The site considered here, on a DUF3037 domain-containing protein from Actinomycetes, poses a problem of mixed chemistry. Short helices and loops place a tryptophan between two arginines, among small residues and exposed backbone groups. A binder must cover the nonpolar surface while replacing the hydrogen bonds that the polar groups otherwise make with water.

Target sequence: MSTHLSPSLGFDYALLQAVPRVDRGERINVGALLYCKQADFLAAEIHIDAARLRALDPEVDLTGVTDALEAIRAICAGDPKAGQAGAGTLRSRFGWLTAPRSAVVQTGPVHGGLTADPTAELARLMNRLVR

The starting design is a 68-residue minibinder: MKSLKEQAIELAEEIAEEAIRKKVKGELAQSYQRAVALANKIKTLDYDDEDLKDILALFKEVYEKIKQ

Folding the sequences together gives this model.
Amino acid sequence: MSTHLSPSLGFDYALLQAVPRVDRGERINVGALLYCKQADFLAAEIHIDAARLRALDPEVDLTGVTDALEAIRAICAGDPKAGQAGAGTLRSRFGWLTAPRSAVVQTGPVHGGLTADPTAELARLMNRLVR
Amino acid sequence: MKSLKEQAIELAEEIAEEAIRKKVKGELAQSYQRAVALANKIKTLDYDDEDLKDILALFKEVYEKIKQ
Repeated sequence: MSTHLSPSLGFDYALLQAVPRVDRGERINVGALLYCKQADFLAAEIHIDAARLRALDPEVDLTGVTDALEAIRAICAGDPKAGQAGAGTLRSRFGWLTAPRSAVVQTGPVHGGLTADPTAELARLMNRLVR
Repeated sequence: MKSLKEQAIELAEEIAEEAIRKKVKGELAQSYQRAVALANKIKTLDYDDEDLKDILALFKEVYEKIKQ
């Protein structure tokens, strides 16, 4: 059982992935999405390496990829421009964001972990798995 | 009287039927796929009523957009 200085919070995360040719299924990590219920935390971070993405598909629509990723951040933030998708509980938003679909920007499988600081954890995931 | 869970699952089925009938593409196709996938999650995971109310509201919006 945790003490008053308990550092461990359960979290879920998923990678955000660009799939320039959905029919080929090749993908590059372009962000991470993290949900922590106990900290009331839902956020995404984005990083696009344009050279790597263009190596997979020279005709990739980088603006389209960027716009799709920013829409994900808007849902996390509850931005009114996200409509009903941004209006629900953080858990319902995370469920919607991680629902699989055929799109140029997709979310990978959900993984779990423990962290003392969800903001720092998201930064670590970005550095280790995305950048 | 149907539970929130049952209402959401049934609406996702209606969303899928309408989306297929209209051969929706683009963002509408992504939305229906997400609705079906999320409905499958709520069949096996234990979402509370607050979550389900918001999911149901979201599915209603998706359905309205597809029917337009």

The binder's second helix lies along target residues G95 to A103, the following loop meets target R91, and the third helix covers target Q84 to S92 and reaches W96. Each variant is built on, and compared with, the best design so far, called the template. Nothing here is measured: all structures and effects are computed predictions.

## Variant 1: acids beside an arginine

E50Q+D51I+F59I alters the third helix. Binder E50 rests against target T89, D51 hydrogen-bonds to T89 and forms a salt bridge with target R91, and F59 grazes target W96.

Predicted affinity falls sharply, and the model cannot place the binder reliably. Isoleucine can make neither of the polar interactions of D51, a plausible cause, although the other substitutions may contribute. The starting design remains the template.

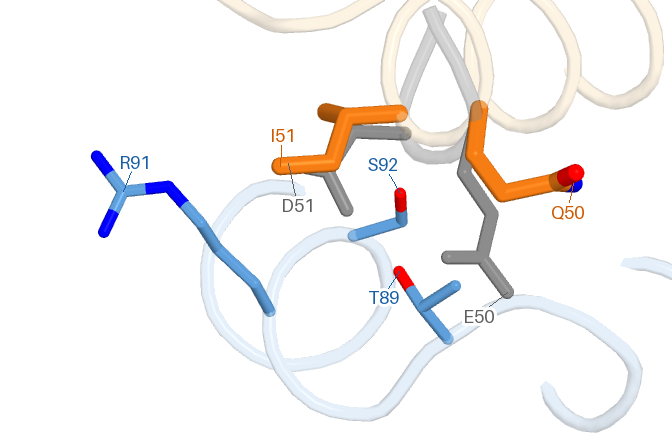
D51I and E50Q beside target T89, R91 and S92, with old side chains in gray, new ones in orange and target residues in blue. Only one of the repeated predictions is pictured each time, with dashes for its possible hydrogen bonds; the text follows the consensus of the predictions, so the two can differ.

## Variant 2: serine and arginine

D51S+E61R replaces the binder aspartate that links target T89 and R91, along with a glutamate lying against target Q84.

The pair is predicted to be severely damaging, leaving no dependable docking geometry. Serine can hydrogen-bond, but it is shorter than aspartate and uncharged, so it may serve this position poorly. The charge reversal at 61 is an equally untested suspect.

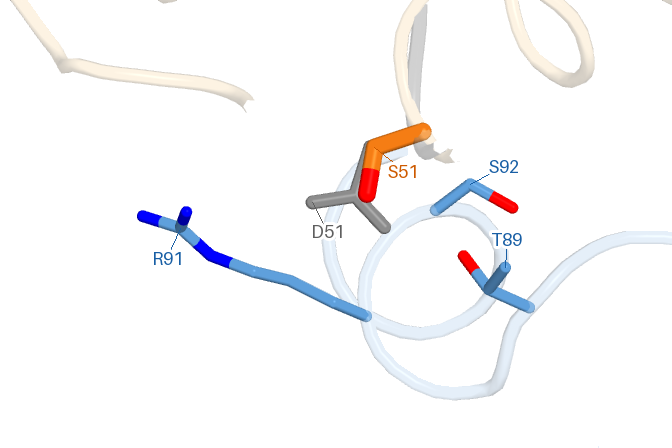
D51S near target T89, R91 and S92, with the variant laid onto the earlier design's pose.

## Variant 3: charge on the second helix

In K23G+Q33E+R34Q, binder K23 has no lasting contact with the target. Q33 touches target R101 and hydrogen-bonds to the backbone of S102. R34 lies over target W96, A99 and R101, bringing its positive charge close to that of R101.

Computed binding goes up, and this variant becomes the template. E33 keeps the earlier contacts and adds a hydrogen bond to the S102 side chain. Q34 covers the same residues as the arginine and hydrogen-bonds to the W96 backbone, while G23 stays clear of the interface. Relief of charge repulsion and better polar pairing probably both help, though their shares are unknown.

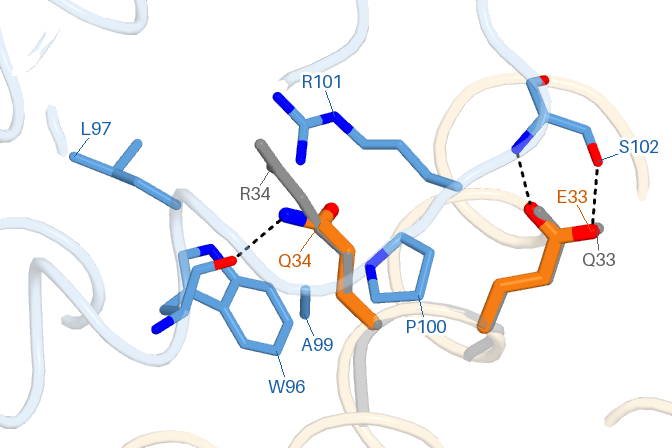
R34Q and Q33E beside target W96, A99, P100, R101 and S102.

## Variant 4: an alanine and a tyrosine

A35I+Y47R enlarges a binder alanine at the edge of target W96 and replaces the loop tyrosine that leans on target R91.

The modelled interface deteriorates so badly that no trustworthy arrangement emerges. An aromatic ring suits an arginine neighbour, whereas another arginine would be expected to repel it. Added bulk at 35 may compound the problem, and neither substitution is kept.

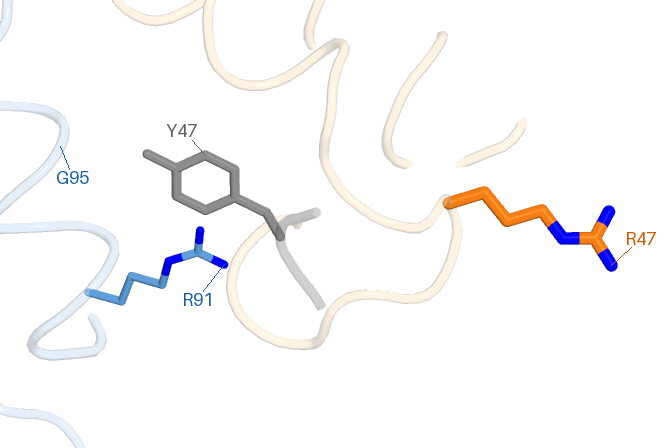
Y47R near target R91 and G95, with the variant superposed on the earlier design's pose.

## Variant 5: shorter side chains

E33D+D46A shortens the binder glutamate that bonds to target S102 and trims a loop residue whose backbone bonds to target R91.

This combination is predicted to be strongly deleterious, and the binder's position becomes uncertain. Aspartate preserves the charge at 33 but may not reach S102. Alanine could still make the backbone bond at 46, yet it removes an acid near R91. The template stands.

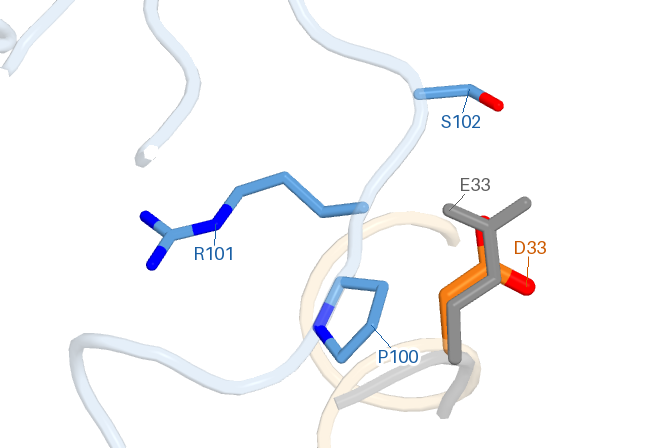
E33D next to target P100, R101 and S102.

## Variant 6: around the tryptophan

Q34F+A57K+L58I acts on both sides of target W96. Binder Q34 bonds to its backbone, L58 fits against it and against target Q84 and A85, and A57 touches Q84.

Computed binding drops steeply, with no well-defined complex, so the variant is set aside. Phenylalanine cannot supply the glutamine's hydrogen bond, and isoleucine, which branches nearer the backbone, may not fill the space as leucine does.

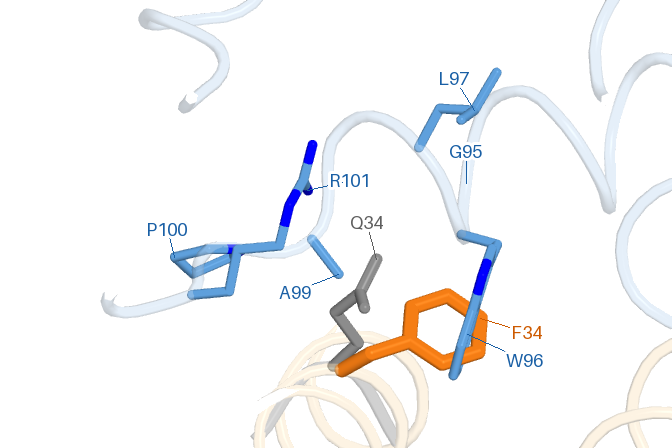
Q34F among target G95, W96, A99 and R101, with the variant laid onto the earlier design's pose.

## Variant 7: redistributing bulk

A35I+D54S+A57L+F59E changes binder A35 and F59, both marginal neighbours of target W96, and A57, which touches target Q84. It also replaces D54, which sits against target G88 and bonds to the T89 backbone.

Predicted affinity falls, and the template is retained. S54 and L57 preserve their predecessors' contacts. I35 now presses on W96, but E59 loses touch with the target and binder L38 loses its contact with W96. The isoleucine may displace a better contact, or removing the phenylalanine may loosen the binder's own core.

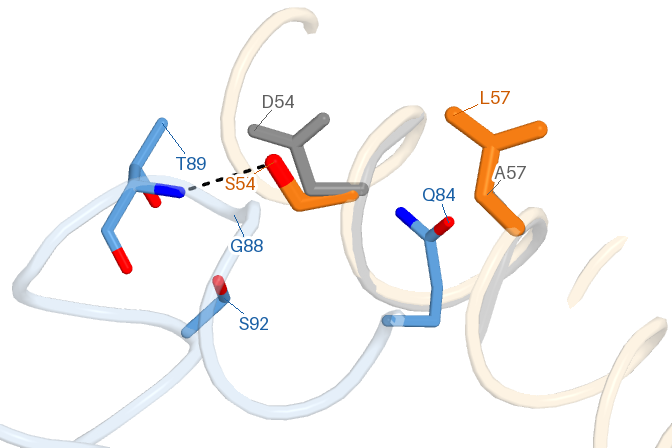
D54S and A57L beside target Q84, G88, T89 and S92.

## Variant 8: two small residues

S31A+A35V makes two binder positions more hydrophobic, each only brushing target W96.

Modest as it looks, the change is predicted to be very damaging and is not adopted. A31 remains peripheral, while V35 makes fuller contact with W96. The contacts alone do not explain the loss. However, every branched residue tried at 35 so far accompanies a decline, suggesting little room there.

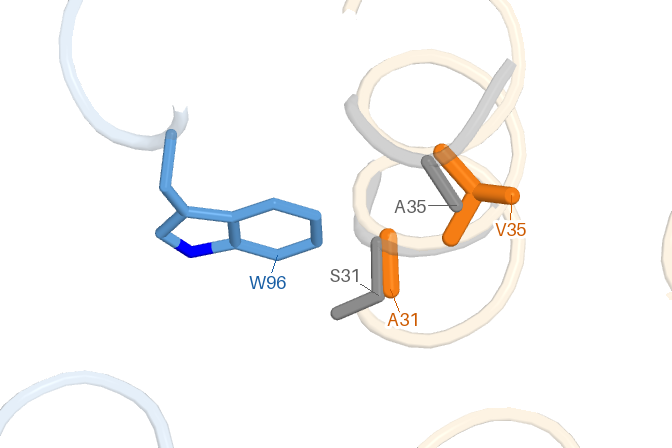
A35V and S31A next to target W96.

## Variant 9: helix and loop together

In Q30E+L38R+L45P+Y47M, binder Q30 touches target A103, and L38 covers target G95 and W96. In the loop, L45 skims target R91 and Y47 rests against it.

The modelled interface deteriorates drastically, and no credible placement is found. Arginine at 38 would put a charge on a nonpolar patch, proline restricts the loop backbone, and methionine gives up the ring beside R91. Any of these could be responsible, and the template is unchanged.

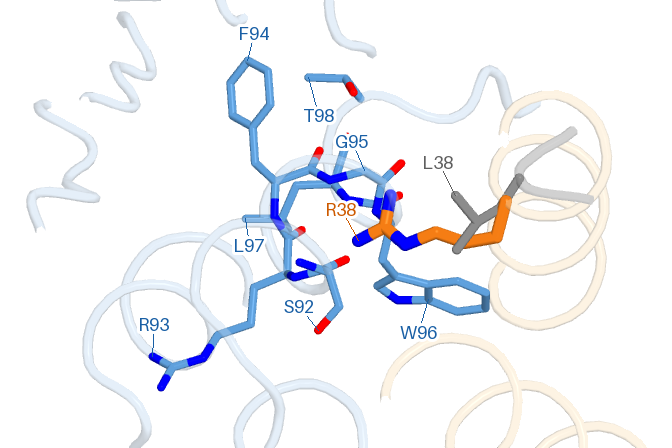
L38R near target G95, W96 and T98, with the variant superposed on the earlier design's pose.

## Variant 10: the hydrogen-bond network

Q34H+D46N+D51R+D54A replaces binder residues that hydrogen-bond to the target: Q34 to W96, D46 to R91, and D51 and D54 to T89. D51 also pairs with the charge of R91.

Predicted affinity falls a long way, and the docking is unresolved. Removing these acids and placing an arginine beside R91 probably turns attraction into repulsion, though the effect of histidine cannot be separated out. None is carried forward.

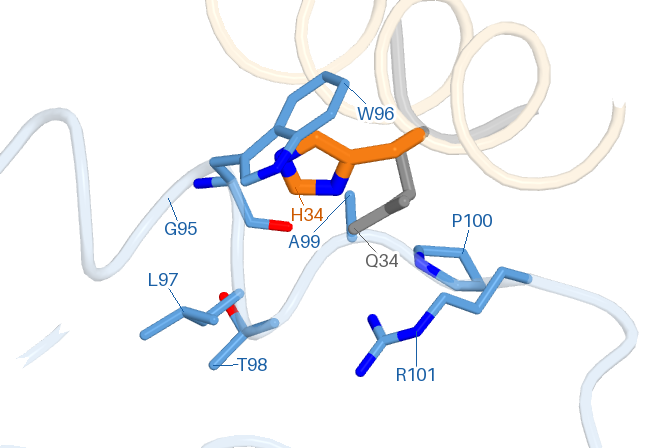
Q34H among target W96, A99 and R101, with the variant laid onto the earlier design's pose.

## Variant 11: trading polar groups

S31A+K41M+Y47F+E50K includes binder S31 and E50, at the fringes of target W96 and T89 respectively. K41 hydrogen-bonds to target T98 and the G95 backbone, and Y47 lies against target R91.

The set is predicted to be beneficial and becomes the template. M41 exchanges the lysine's hydrogen bonds for nonpolar contact with target G95 and A99. F47 stays against R91, A31 and K50 remain peripheral, and D51 loses its salt bridge. Methionine may cover this patch without the cost of stripping water from a charge, but no substitution is isolated. The presence of S31A here points toward A35V as the problem in variant 8.

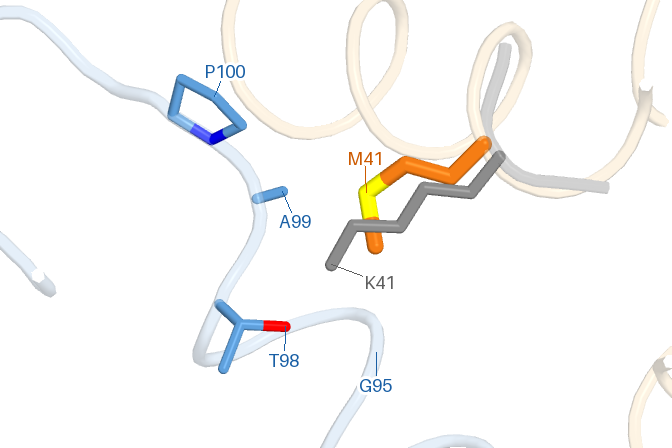
K41M beside target G95, T98, A99 and P100.

## Variant 12: a hydroxyl and added bulk

A31K+A35V+F47Y enlarges the two binder alanines bordering target W96 and restores the hydroxyl to the ring against target R91.

Computed binding goes down markedly, so the template holds. Yet contacts are gained: K31 and V35 both lie against W96, Y47 keeps its place, and the salt bridge from binder D51 to R91 returns. The gains do not explain the result, but crowding near W96 would fit the earlier variants at 35.

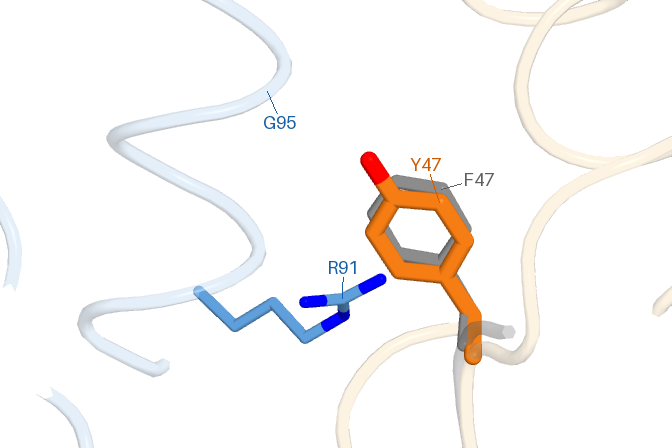
F47Y next to target R91 and G95.

## Variant 13: facing a loop backbone

K50L+D54R replaces a binder lysine that skims target T89 and the aspartate that meets target G88 and the T89 backbone.

The pair is predicted to be highly deleterious, with no reliable bound arrangement, and is dropped. Aspartate and serine at 54 both hydrogen-bond to this backbone, so a long, positive arginine probably fits poorly. A contribution from leucine cannot be excluded.

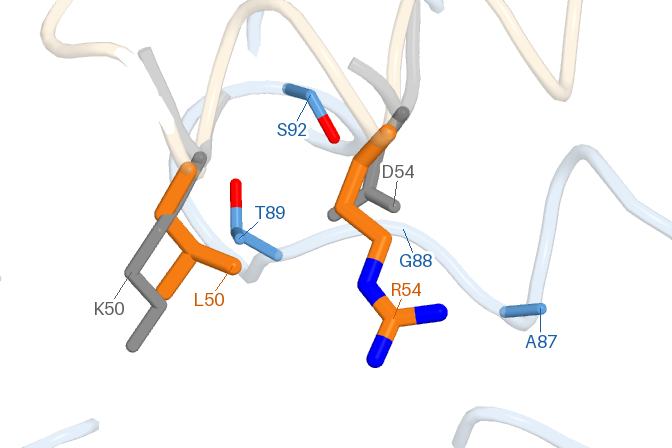
D54R and K50L near target G88, T89 and S92.

## Variant 14: across both helices

A31V+E33Q+A57Q+L58Y alters binder A31 at the rim of target W96, E33 bonded to the target S102 backbone, A57 beside target Q84, and L58 against Q84, A85 and W96.

Predicted affinity plunges and the binder's orientation is left in doubt, so the template stays. Tyrosine may be too large for the leucine's niche. Glutamine at 33 is a weaker suspect, since the starting design docks with it.

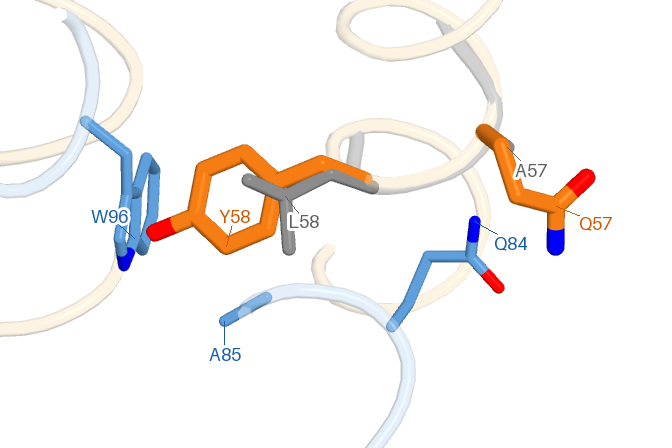
L58Y and A57Q near target Q84, A85 and W96, with the variant laid onto the earlier design's pose.

## Variant 15: two glycines

A37G+L45G removes a binder methyl group touching target A99 and P100, and a loop leucine that just reaches target R91.

The modelled interface improves, making this the template. G37 has only slight contact with A99 and P100, G45 has no stable contact, and binder A57 eases away from target Q84. Meanwhile, binder D46 gains a salt bridge with R91. Glycine at 45 may free the loop to form it, or glycine at 37 may let the helix settle differently.

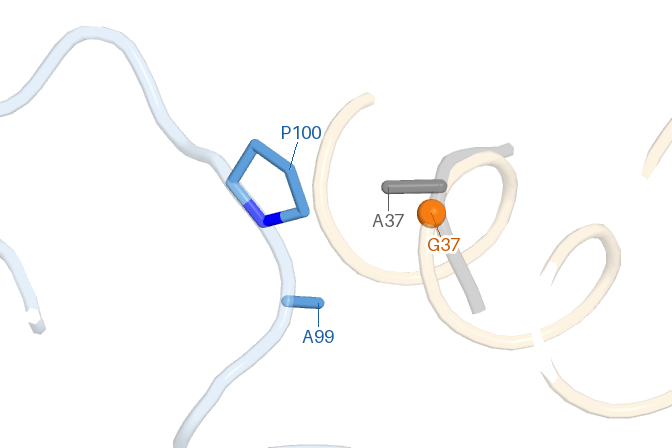
A37G beside target A99 and P100.

## Variant 16: acids and aliphatic side chains

In Q30E+E33D+F47I+A57L, binder Q30 touches target R101 and A103, and E33 bonds to the backbone and side chain of target S102. F47 rests on target R91, while A57 grazes target Q84.

These substitutions are predicted to be heavily damaging, and no convincing complex results. Acids might seem suited to R101, but aspartate may again fall short of S102, and isoleucine removes the aromatic partner of R91. The causes remain entangled.

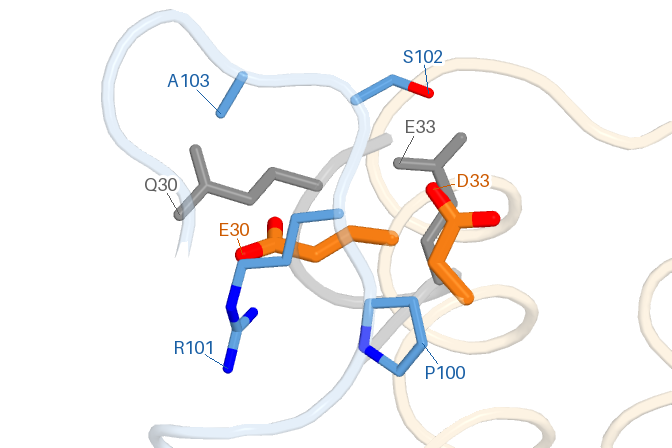
E33D and Q30E near target P100, R101, S102 and A103.

## What the target asks of a binder

The best design is variant 15, which carries K23G+S31A+Q33E+R34Q+A37G+K41M+L45G+Y47F+E50K. Its interface is modelled with confidence, and its predicted binding is far better than that of the starting design.

Final sequence: MKSLKEQAIELAEEIAEEAIRKGVKGELAQAYEQAVGLANMIKTGDFDDKDLKDILALFKEVYEKIKQ

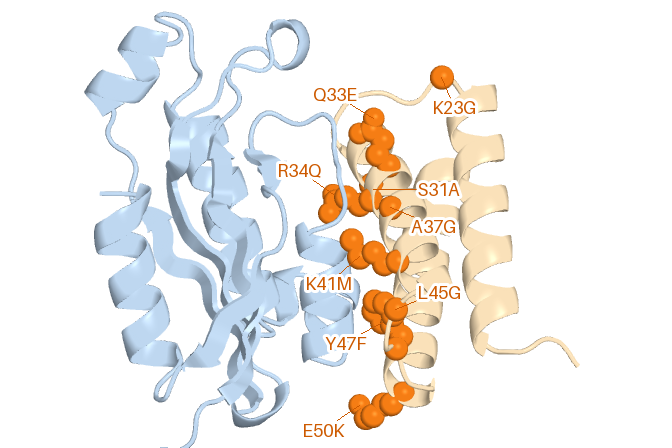
The whole final complex, with the target in pale blue, the binder in pale orange and side chains that differ from the start as orange spheres.

Because substitutions come in groups, the preferences at single positions are inferences. In the centre of the site, the predictions favor leucines at binder positions 38 and 58 against target W96, methionine at 41 over target G95 and A99, and isoleucine at 55 against target S92. At one end, they favor glutamate at 33 to reach target S102, with neutral glutamines at 30 and 34 beside target R101, the latter bonding to the W96 backbone.

At the other end, the predictions favor an aromatic ring at binder 47 and an acid at 46 around target R91, with aspartates at 51 and 54 bonding to target T89. The hydrogen bond from D51 persists in the best design, whereas its salt bridge does not.

The predictions argue against positive charge at binder 34, 47, 51 or 54, against shortening 33, and against enlarging the alanines at 31, 35 and 57. In particular, extra side-chain contact with target W96 from 31 or 35 never accompanies better computed binding.